Engineer: The target is a recombinase family protein from Streptomyces, possibly just one domain of it: MTAVPDTQAPLAFIYDRCASRDACSRRELDMRLLGCHAYADREGWVLAGGPWLDHGADALSTHRPQLSMLVGAMQAEAGRRAVLCLVHDWGRLATDTTHRLRLQQRIVEAGGWTATAFGESDEHTVRAVLMGRQQ

The starting binder is a nanobody: QLQLVESGGGLVQAGGSLRLSCTASGSIRIMGWFRQGPGKEREFVAVINHEDGSTYYVDSVKGRFTISRDNAKNTLYLQMNSLKSEDTAVYYCAAIPPENPNKIYWGKGTRVTVSS

Modelled complex:
Amino acid sequence: MTAVPDTQAPLAFIYDRCASRDACSRRELDMRLLGCHAYADREGWVLAGGPWLDHGADALSTHRPQLSMLVGAMQAEAGRRAVLCLVHDWGRLATDTTHRLRLQQRIVEAGGWTATAFGESDEHTVRAVLMGRQQ
Amino acid sequence: QLQLVESGGGLVQAGGSLRLSCTASGSIRIMGWFRQGPGKEREFVAVINHEDGSTYYVDSVKGRFTISRDNAKNTLYLQMNSLKSEDTAVYYCAAIPPENPNKIYWGKGTRVTVSS
Repeated sequence: MTAVPDTQAPLAFIYDRCASRDACSRRELDMRLLGCHAYADREGWVLAGGPWLDHGADALSTHRPQLSMLVGAMQAEAGRRAVLCLVHDWGRLATDTTHRLRLQQRIVEAGGWTATAFGESDEHTVRAVLMGRQQ
Repeated sequence: QLQLVESGGGLVQAGGSLRLSCTASGSIRIMGWFRQGPGKEREFVAVINHEDGSTYYVDSVKGRFTISRDNAKNTLYLQMNSLKSEDTAVYYCAAIPPENPNKIYWGKGTRVTVSS
């Protein structure tokens, strides 16, 4: 790819969580991080800060301090360029669907969408909402 | 800028073996293999952690493929045994250096063709 786009590439903010004290095994985290990096590269996204990782009890809490910092970083950039939270798979947010959707809602409220390294996302739904609000 | 050079691809009959190599020009934190089959998206194959040597494989290659490294040569290997036609792909080496964890580097790929 040799073209340089006139518009800024989206910023992708990688989030992961790991409840294990030793590593939600280092091998699994390494695989997930490598997968997220590969996906962002394929999409032409620029990785920002991070990765943001919640460990131990923080990985299981509703507060998610690192996710909260990621949301703040997204909010700071959302007025200038497209922003998104990238997770390896939906379980990196939560295994419970209700909790996952609440976390996705926090990300939407930061001005961006959520995507997985498998090409799943809520971008379509989020863009429909944002287009309705821009007027 | 980190450079990655793969080698070892080729044509092999099903049930055969190949060993892929990837030589890196600099420091590595995480290094692994991806592959892209005809008409498919690039997919993860295997990863090795350079600090503790821990490895992870996609389920479809477990027991058949072994990732390893030679620190003296700064080289990553993928030993592929019991090859199947489904393993036909361009294999890419990927690496994340310790000093720039927001960048991934890729080799140009090496083609593996498994014939029946």

How does it sit on the target?

Analyst: All the structures and binding effects we discuss are computed predictions, not experimental findings. Numbering is sequential along each chain, with no antibody scheme applied.

The nanobody lies along a helical stretch of the target. Its I30, F34, F44, V47, Y56, I96, I104 and W106 cover a surface built around target M31, L34, H37 and A38. At one end, binder E51 and D52 form salt bridges with target R26, and binder N49 hydrogen-bonds to target D30. At the other, binder E41 pairs with target R42, while the binder's CDR3 loop reaches a target loop at L47 and G49.

Engineer: That is our working design, then. The first trial is I96V in CDR3, where the isoleucine rests against target L34 and H37. If this variant were built, would it beat the working design at binding the target?

Analyst: Probably not; it is predicted to fall short. The variant cannot be placed on the target with confidence. Valine is one carbon smaller, so the full reach of isoleucine may be needed to meet the helix.

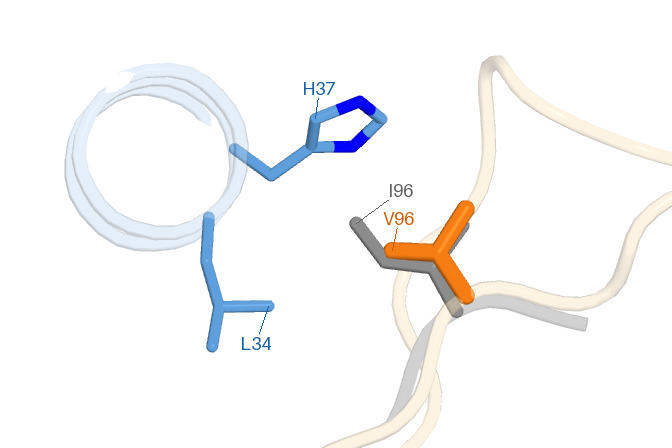
I96V beside target L34 and H37, with the old side chain in gray, the new one in orange and target residues in blue. Each close-up shows one of several predicted models, with close polar atoms joined by dashes; the discussion ignores those that don't recur across predictions.

Engineer: Binder N102, also in CDR3, touches target L47 and hydrogen-bonds to the backbone of target G49. Choose one label for N102F: beneficial, detrimental or neutral.

Analyst: Detrimental, by a large predicted margin. No reliable binding arrangement emerges. Phenylalanine cannot make that hydrogen bond, but the bigger difficulty may be fitting a large, rigid ring against the target loop.

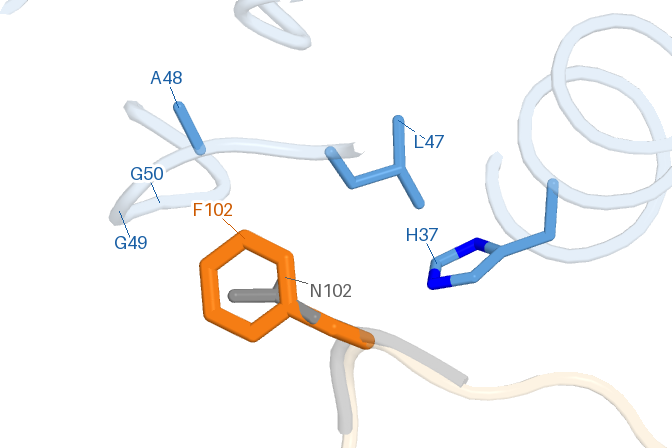
N102F laid onto the earlier design's pose, with target H37, L47, A48, G49 and G50.

Engineer: N49K replaces the CDR2 asparagine that bonds to target D30. Does it do anything to binding at all?

Analyst: Yes, it is predicted to weaken it greatly, leaving the nanobody's placement uncertain. Lysine might seem a natural partner for aspartate, but it is probably too long for a spot where a short amide already reaches.

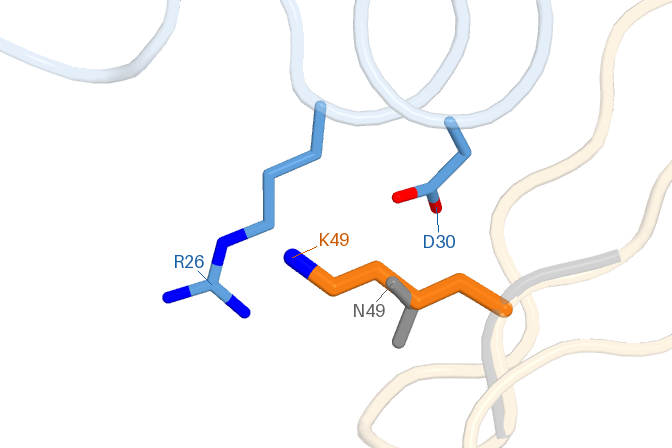
N49K laid onto the earlier design's pose, with target R26 and D30.

Engineer: In CDR1, binder I30 lies against target D30 and L34. Would an I30L variant bind better than the working design?

Analyst: Most likely, yes, according to the prediction, so I30L is carried forward. The leucine keeps the contact with target D30 and gives up target L34, which binder F44 now touches. Moving the side chain's branch point may let neighbouring residues settle more comfortably around the helix.

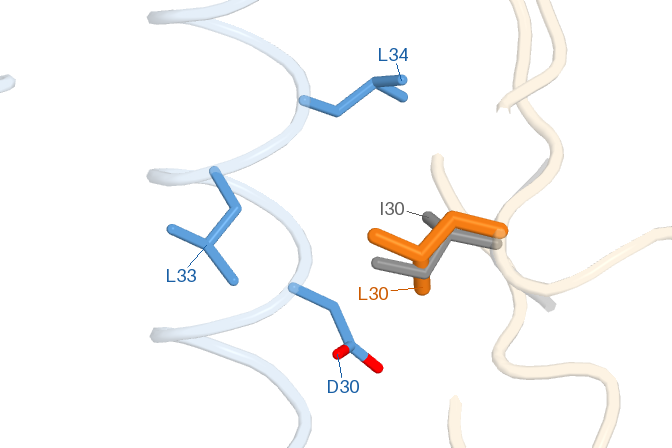
I30L with target D30, L33 and L34.

Engineer: Binder Y56, on the strand following CDR2, spans target R27, E28 and M31. Is Y56E beneficial, detrimental or neutral?

Analyst: Strongly detrimental in the prediction, with no trustworthy pose. Glutamate could in principle pair with target R27, but it removes a broad aromatic surface and brings negative charge near target E28. Either could explain the loss.

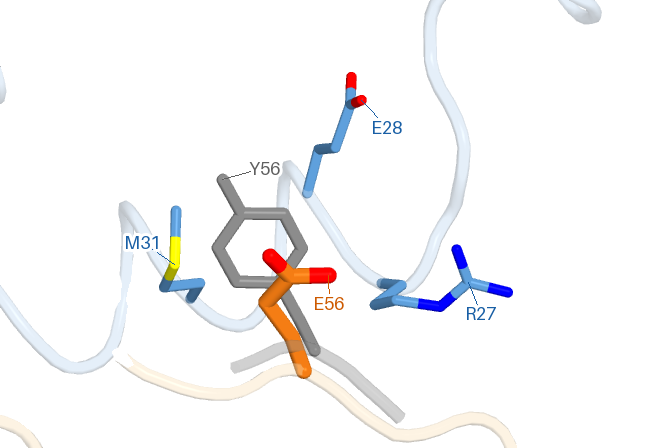
Y56E with target R27, E28 and M31.

Engineer: Binder D52 in CDR2 makes a salt bridge with target R26. Does D52Y affect binding?

Analyst: Yes, modelled binding is much weaker, and the variant finds no convincing position on the target. Tyrosine can stack against arginine, but here that apparently cannot make up for the lost charge and added bulk.

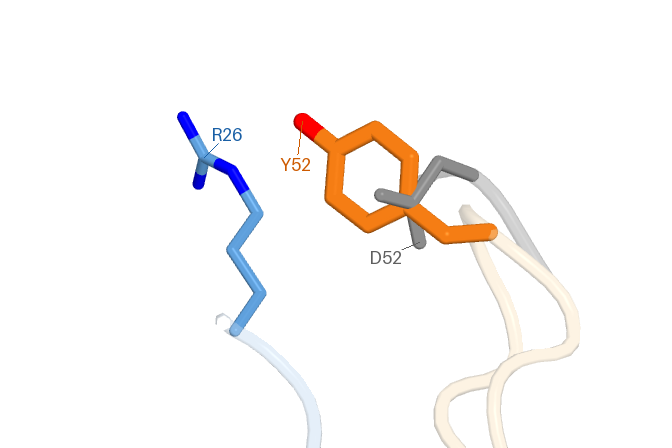
D52Y with target R26.

Engineer: D52S puts a small polar residue in place of that same partner of target R26. If built, would it outdo the working design?

Analyst: Probably not; it is expected to bind less well, though the drop is smaller than with tyrosine. Serine makes no lasting contact with the target. It probably suits the loop but cannot replace the attraction to the arginine.

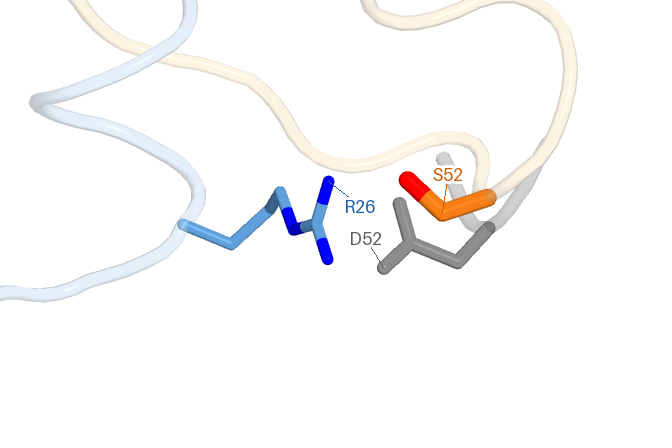
D52S with target R26.

Engineer: D52L trades the aspartate facing target R26 for a hydrophobic side chain. Which label fits: beneficial, detrimental or neutral?

Analyst: Detrimental, and the predicted loss is large. The complex is too uncertain to read contacts from. Leucine branches much as aspartate does, which suggests that shape without charge or polarity is not enough here.

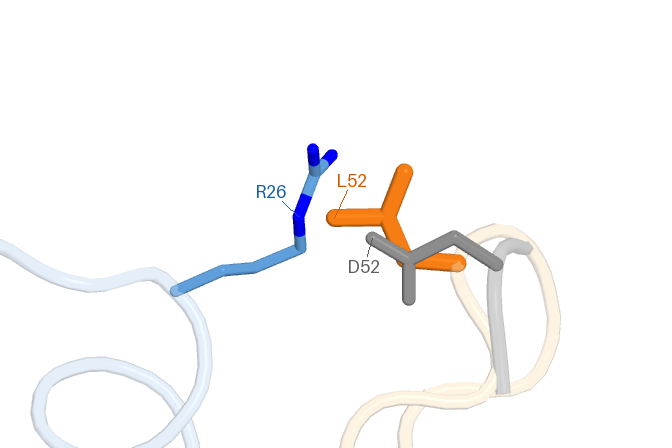
D52L laid onto the earlier design's pose, with target R26.

Engineer: In the working design, binder N49 both presses against target D30 and hydrogen-bonds to it. Does N49Y make any difference to binding?

Analyst: Yes, it sharply weakens predicted binding, and no dependable pose results. Tyrosine can donate a hydrogen bond, but its hydroxyl sits beyond a bulky ring that probably has no room here.

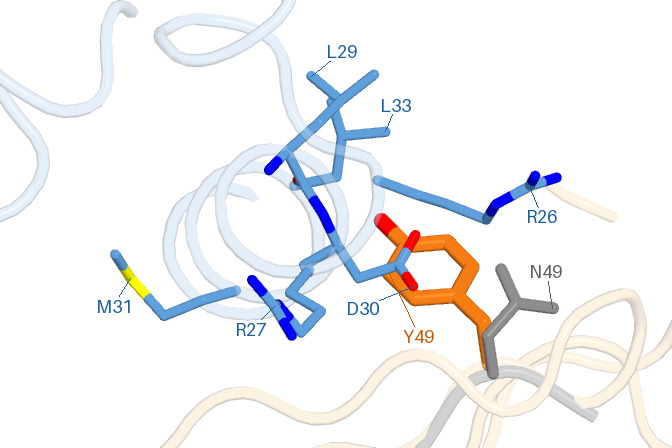
N49Y laid onto the earlier design's pose, with target residues including R26, R27, D30 and M31.

Engineer: Binder P97 in CDR3 has no consistent contact with the target. Assuming P97S were built, would it beat the working design?

Analyst: Most likely, yes. Predicted binding improves, and P97S joins I30L in the working design. Serine makes no consistent contact either, so contacts do not explain the gain. Possibly, releasing proline's backbone constraint helps the loop position its neighbour I96.

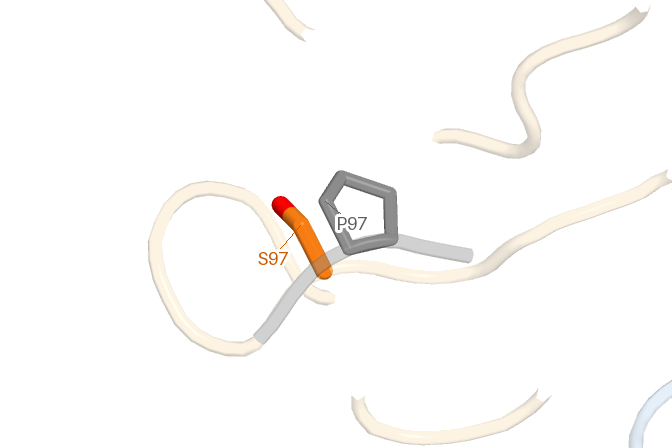
P97S, with no target residue close enough to be drawn.

Engineer: Binder R29 in CDR1 also lacks a steady partner on the target. Would you call R29Y beneficial, detrimental or neutral?

Analyst: Beneficial, as modelled, so the working design takes on R29Y too. The tyrosine only grazes target D30 and L33. That light contact may help, as may removing a positive charge near an arginine-rich part of the target, but neither explanation is certain.

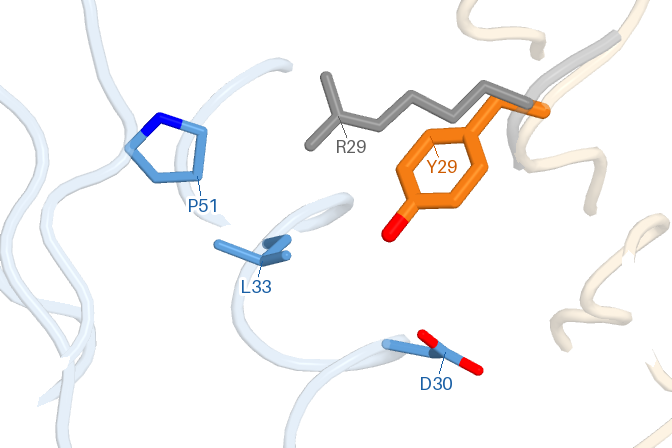
R29Y with target D30, L33 and P51.

Engineer: N102D puts a charge on the binder residue that meets target L47 and bonds to the backbone of target G49. Does binding change at all?

Analyst: Yes, it is predicted to weaken. Aspartate still touches target L47, but the hydrogen bond is gone. It lacks asparagine's donor group, and its charge is probably costly to hold against this loop.

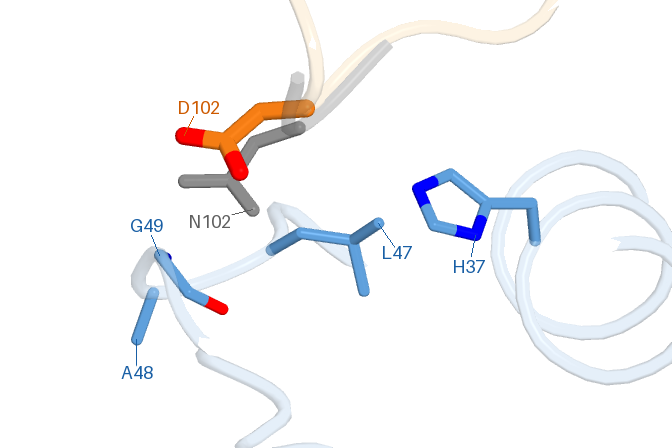
N102D with target H37, L47, A48 and G49.

Engineer: Binder V47, on the strand leading into CDR2, nestles among target D30, M31 and L34. Would V47F bind more tightly than the working design?

Analyst: Probably not; it is predicted to fall far short, with no well-defined fit to the target. Valine seems to fill this central space already, so a phenyl ring would likely push the helix away.

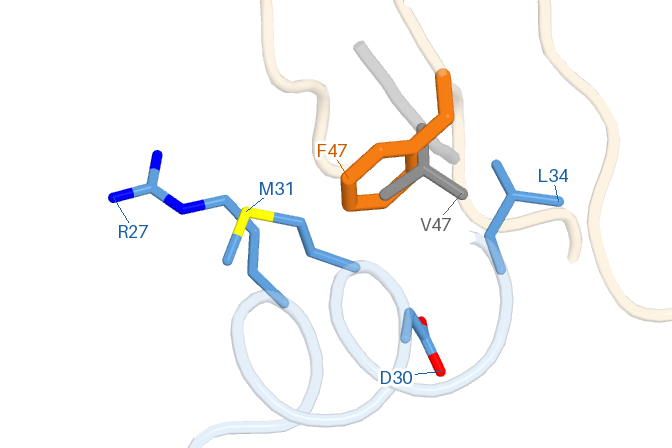
V47F with target R27, D30, M31 and L34.

Engineer: Binder I104, late in CDR3, contacts target H37, A38 and D41. Pick a label for I104M: beneficial, detrimental or neutral.

Analyst: Detrimental, in the prediction. Methionine keeps those contacts and adds target L34, but binder N102 loses its hydrogen bond to target G49. The longer, more flexible side chain may unsettle CDR3, so touching more of the target need not help.

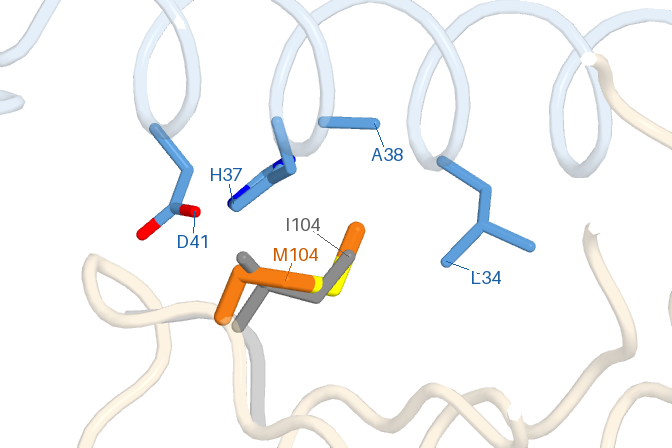
I104M with target L34, H37, A38 and D41.

Engineer: N49Q keeps the amide that bonds to target D30 and lengthens the side chain by one carbon. Does that do anything to binding?

Analyst: Yes, computed binding becomes far weaker. Glutamine only brushes target D30, the hydrogen bond disappears, and the nanobody shifts on the target. Together with lysine and tyrosine, this suggests that length is tightly limited here.

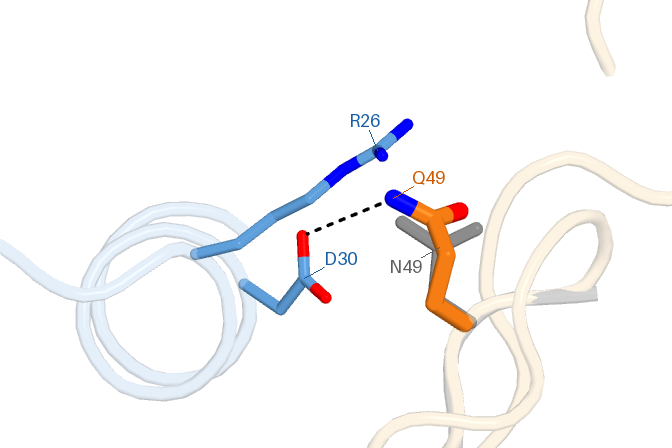
N49Q with target R26 and D30.

Engineer: N102L puts a nonpolar residue where asparagine touches target L47 and bonds to target G49. If it were built, would it beat the working design?

Analyst: Probably not; they are predicted to be about even, and the asparagine stays. Leucine loses the hydrogen bond but rests against both target L47 and G49. That packing seems to compensate. Set beside phenylalanine and aspartate, it suggests that moderate size and no charge matter more than the bond itself.

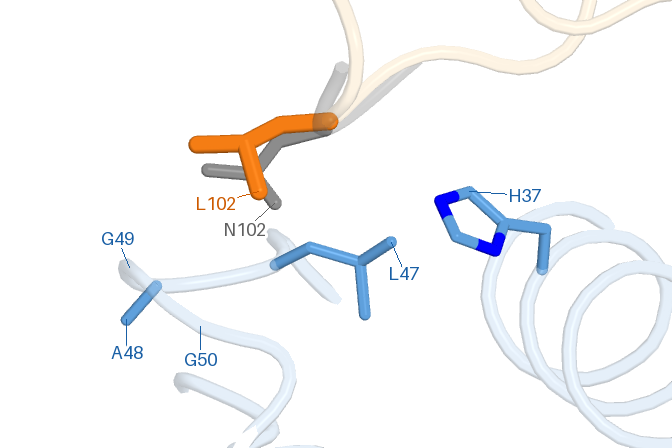
N102L with target H37, L47, A48, G49 and G50.

Engineer: D52G removes the binder side chain that pairs with target R26. Beneficial, detrimental or neutral?

Analyst: Heavily detrimental to predicted binding, with no credible placement of the nanobody. Glycine gives up the salt bridge and may also loosen CDR2, which could be why it costs more than serine did.

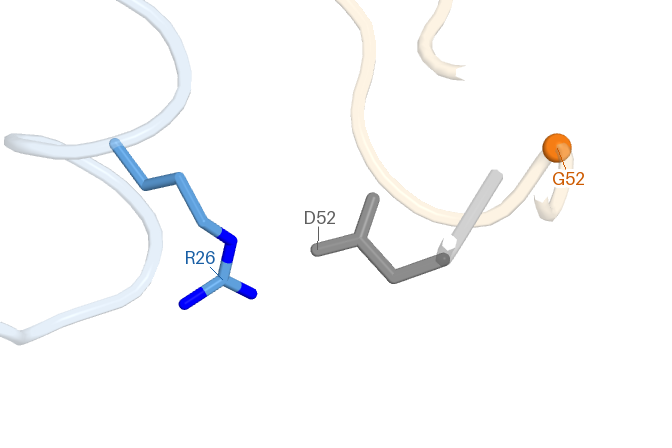
D52G laid onto the earlier design's pose, with target R26.

Engineer: Which design comes out best overall?

Analyst: The one carrying R29Y+I30L+P97S, which is predicted to bind far better than the start: QLQLVESGGGLVQAGGSLRLSCTASGSIYLMGWFRQGPGKEREFVAVINHEDGSTYYVDSVKGRFTISRDNAKNTLYLQMNSLKSEDTAVYYCAAISPENPNKIYWGKGTRVTVSS

Its interface is modelled with confidence and retains most of the starting contacts. Binder W106 now also hydrogen-bonds to target D41, while the salt bridge between binder E51 and target R26 no longer appears. Neither change can be assigned to a particular edit.

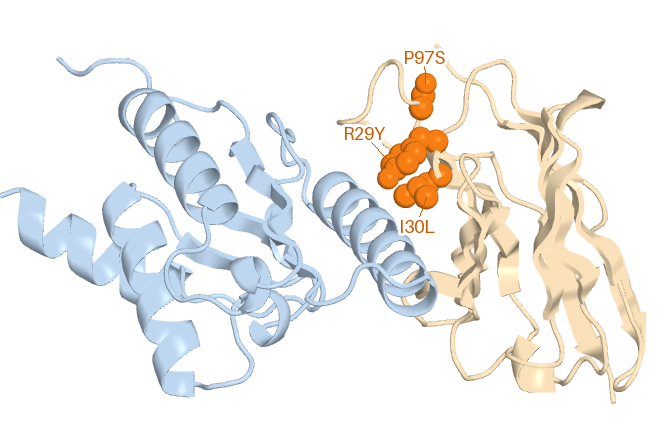
The whole final complex, with the target in pale blue, the binder in pale orange and the side chains changed by R29Y+I30L+P97S as orange spheres.

Engineer: So what does this target want from a binder?

Analyst: The predictions favor a closely fitted hydrophobic face over target M31, L34, H37 and A38. On the binder, that means a small valine at 47, an aromatic tyrosine at 56 and isoleucines at 96 and 104. Binder F34, F44 and W106 complete the face, with the P101 backbone bonding to target H37 and binder E41 pairing with target R42, though no trial tests those positions.

Around that face, they favor a short asparagine at binder 49 for target D30, a negatively charged aspartate at binder 52 for target R26, and a medium-sized, uncharged asparagine or leucine at binder 102 for the target loop. The predicted gains come at the margins of the interface, from binder Y29, L30 and S97.

The binder changes they disfavor are extra length at 49, aromatic bulk at 47 or 102, negative charge at 56 or 102, a shorter side chain at 96, a more flexible one at 104, and loss of the aspartate at 52.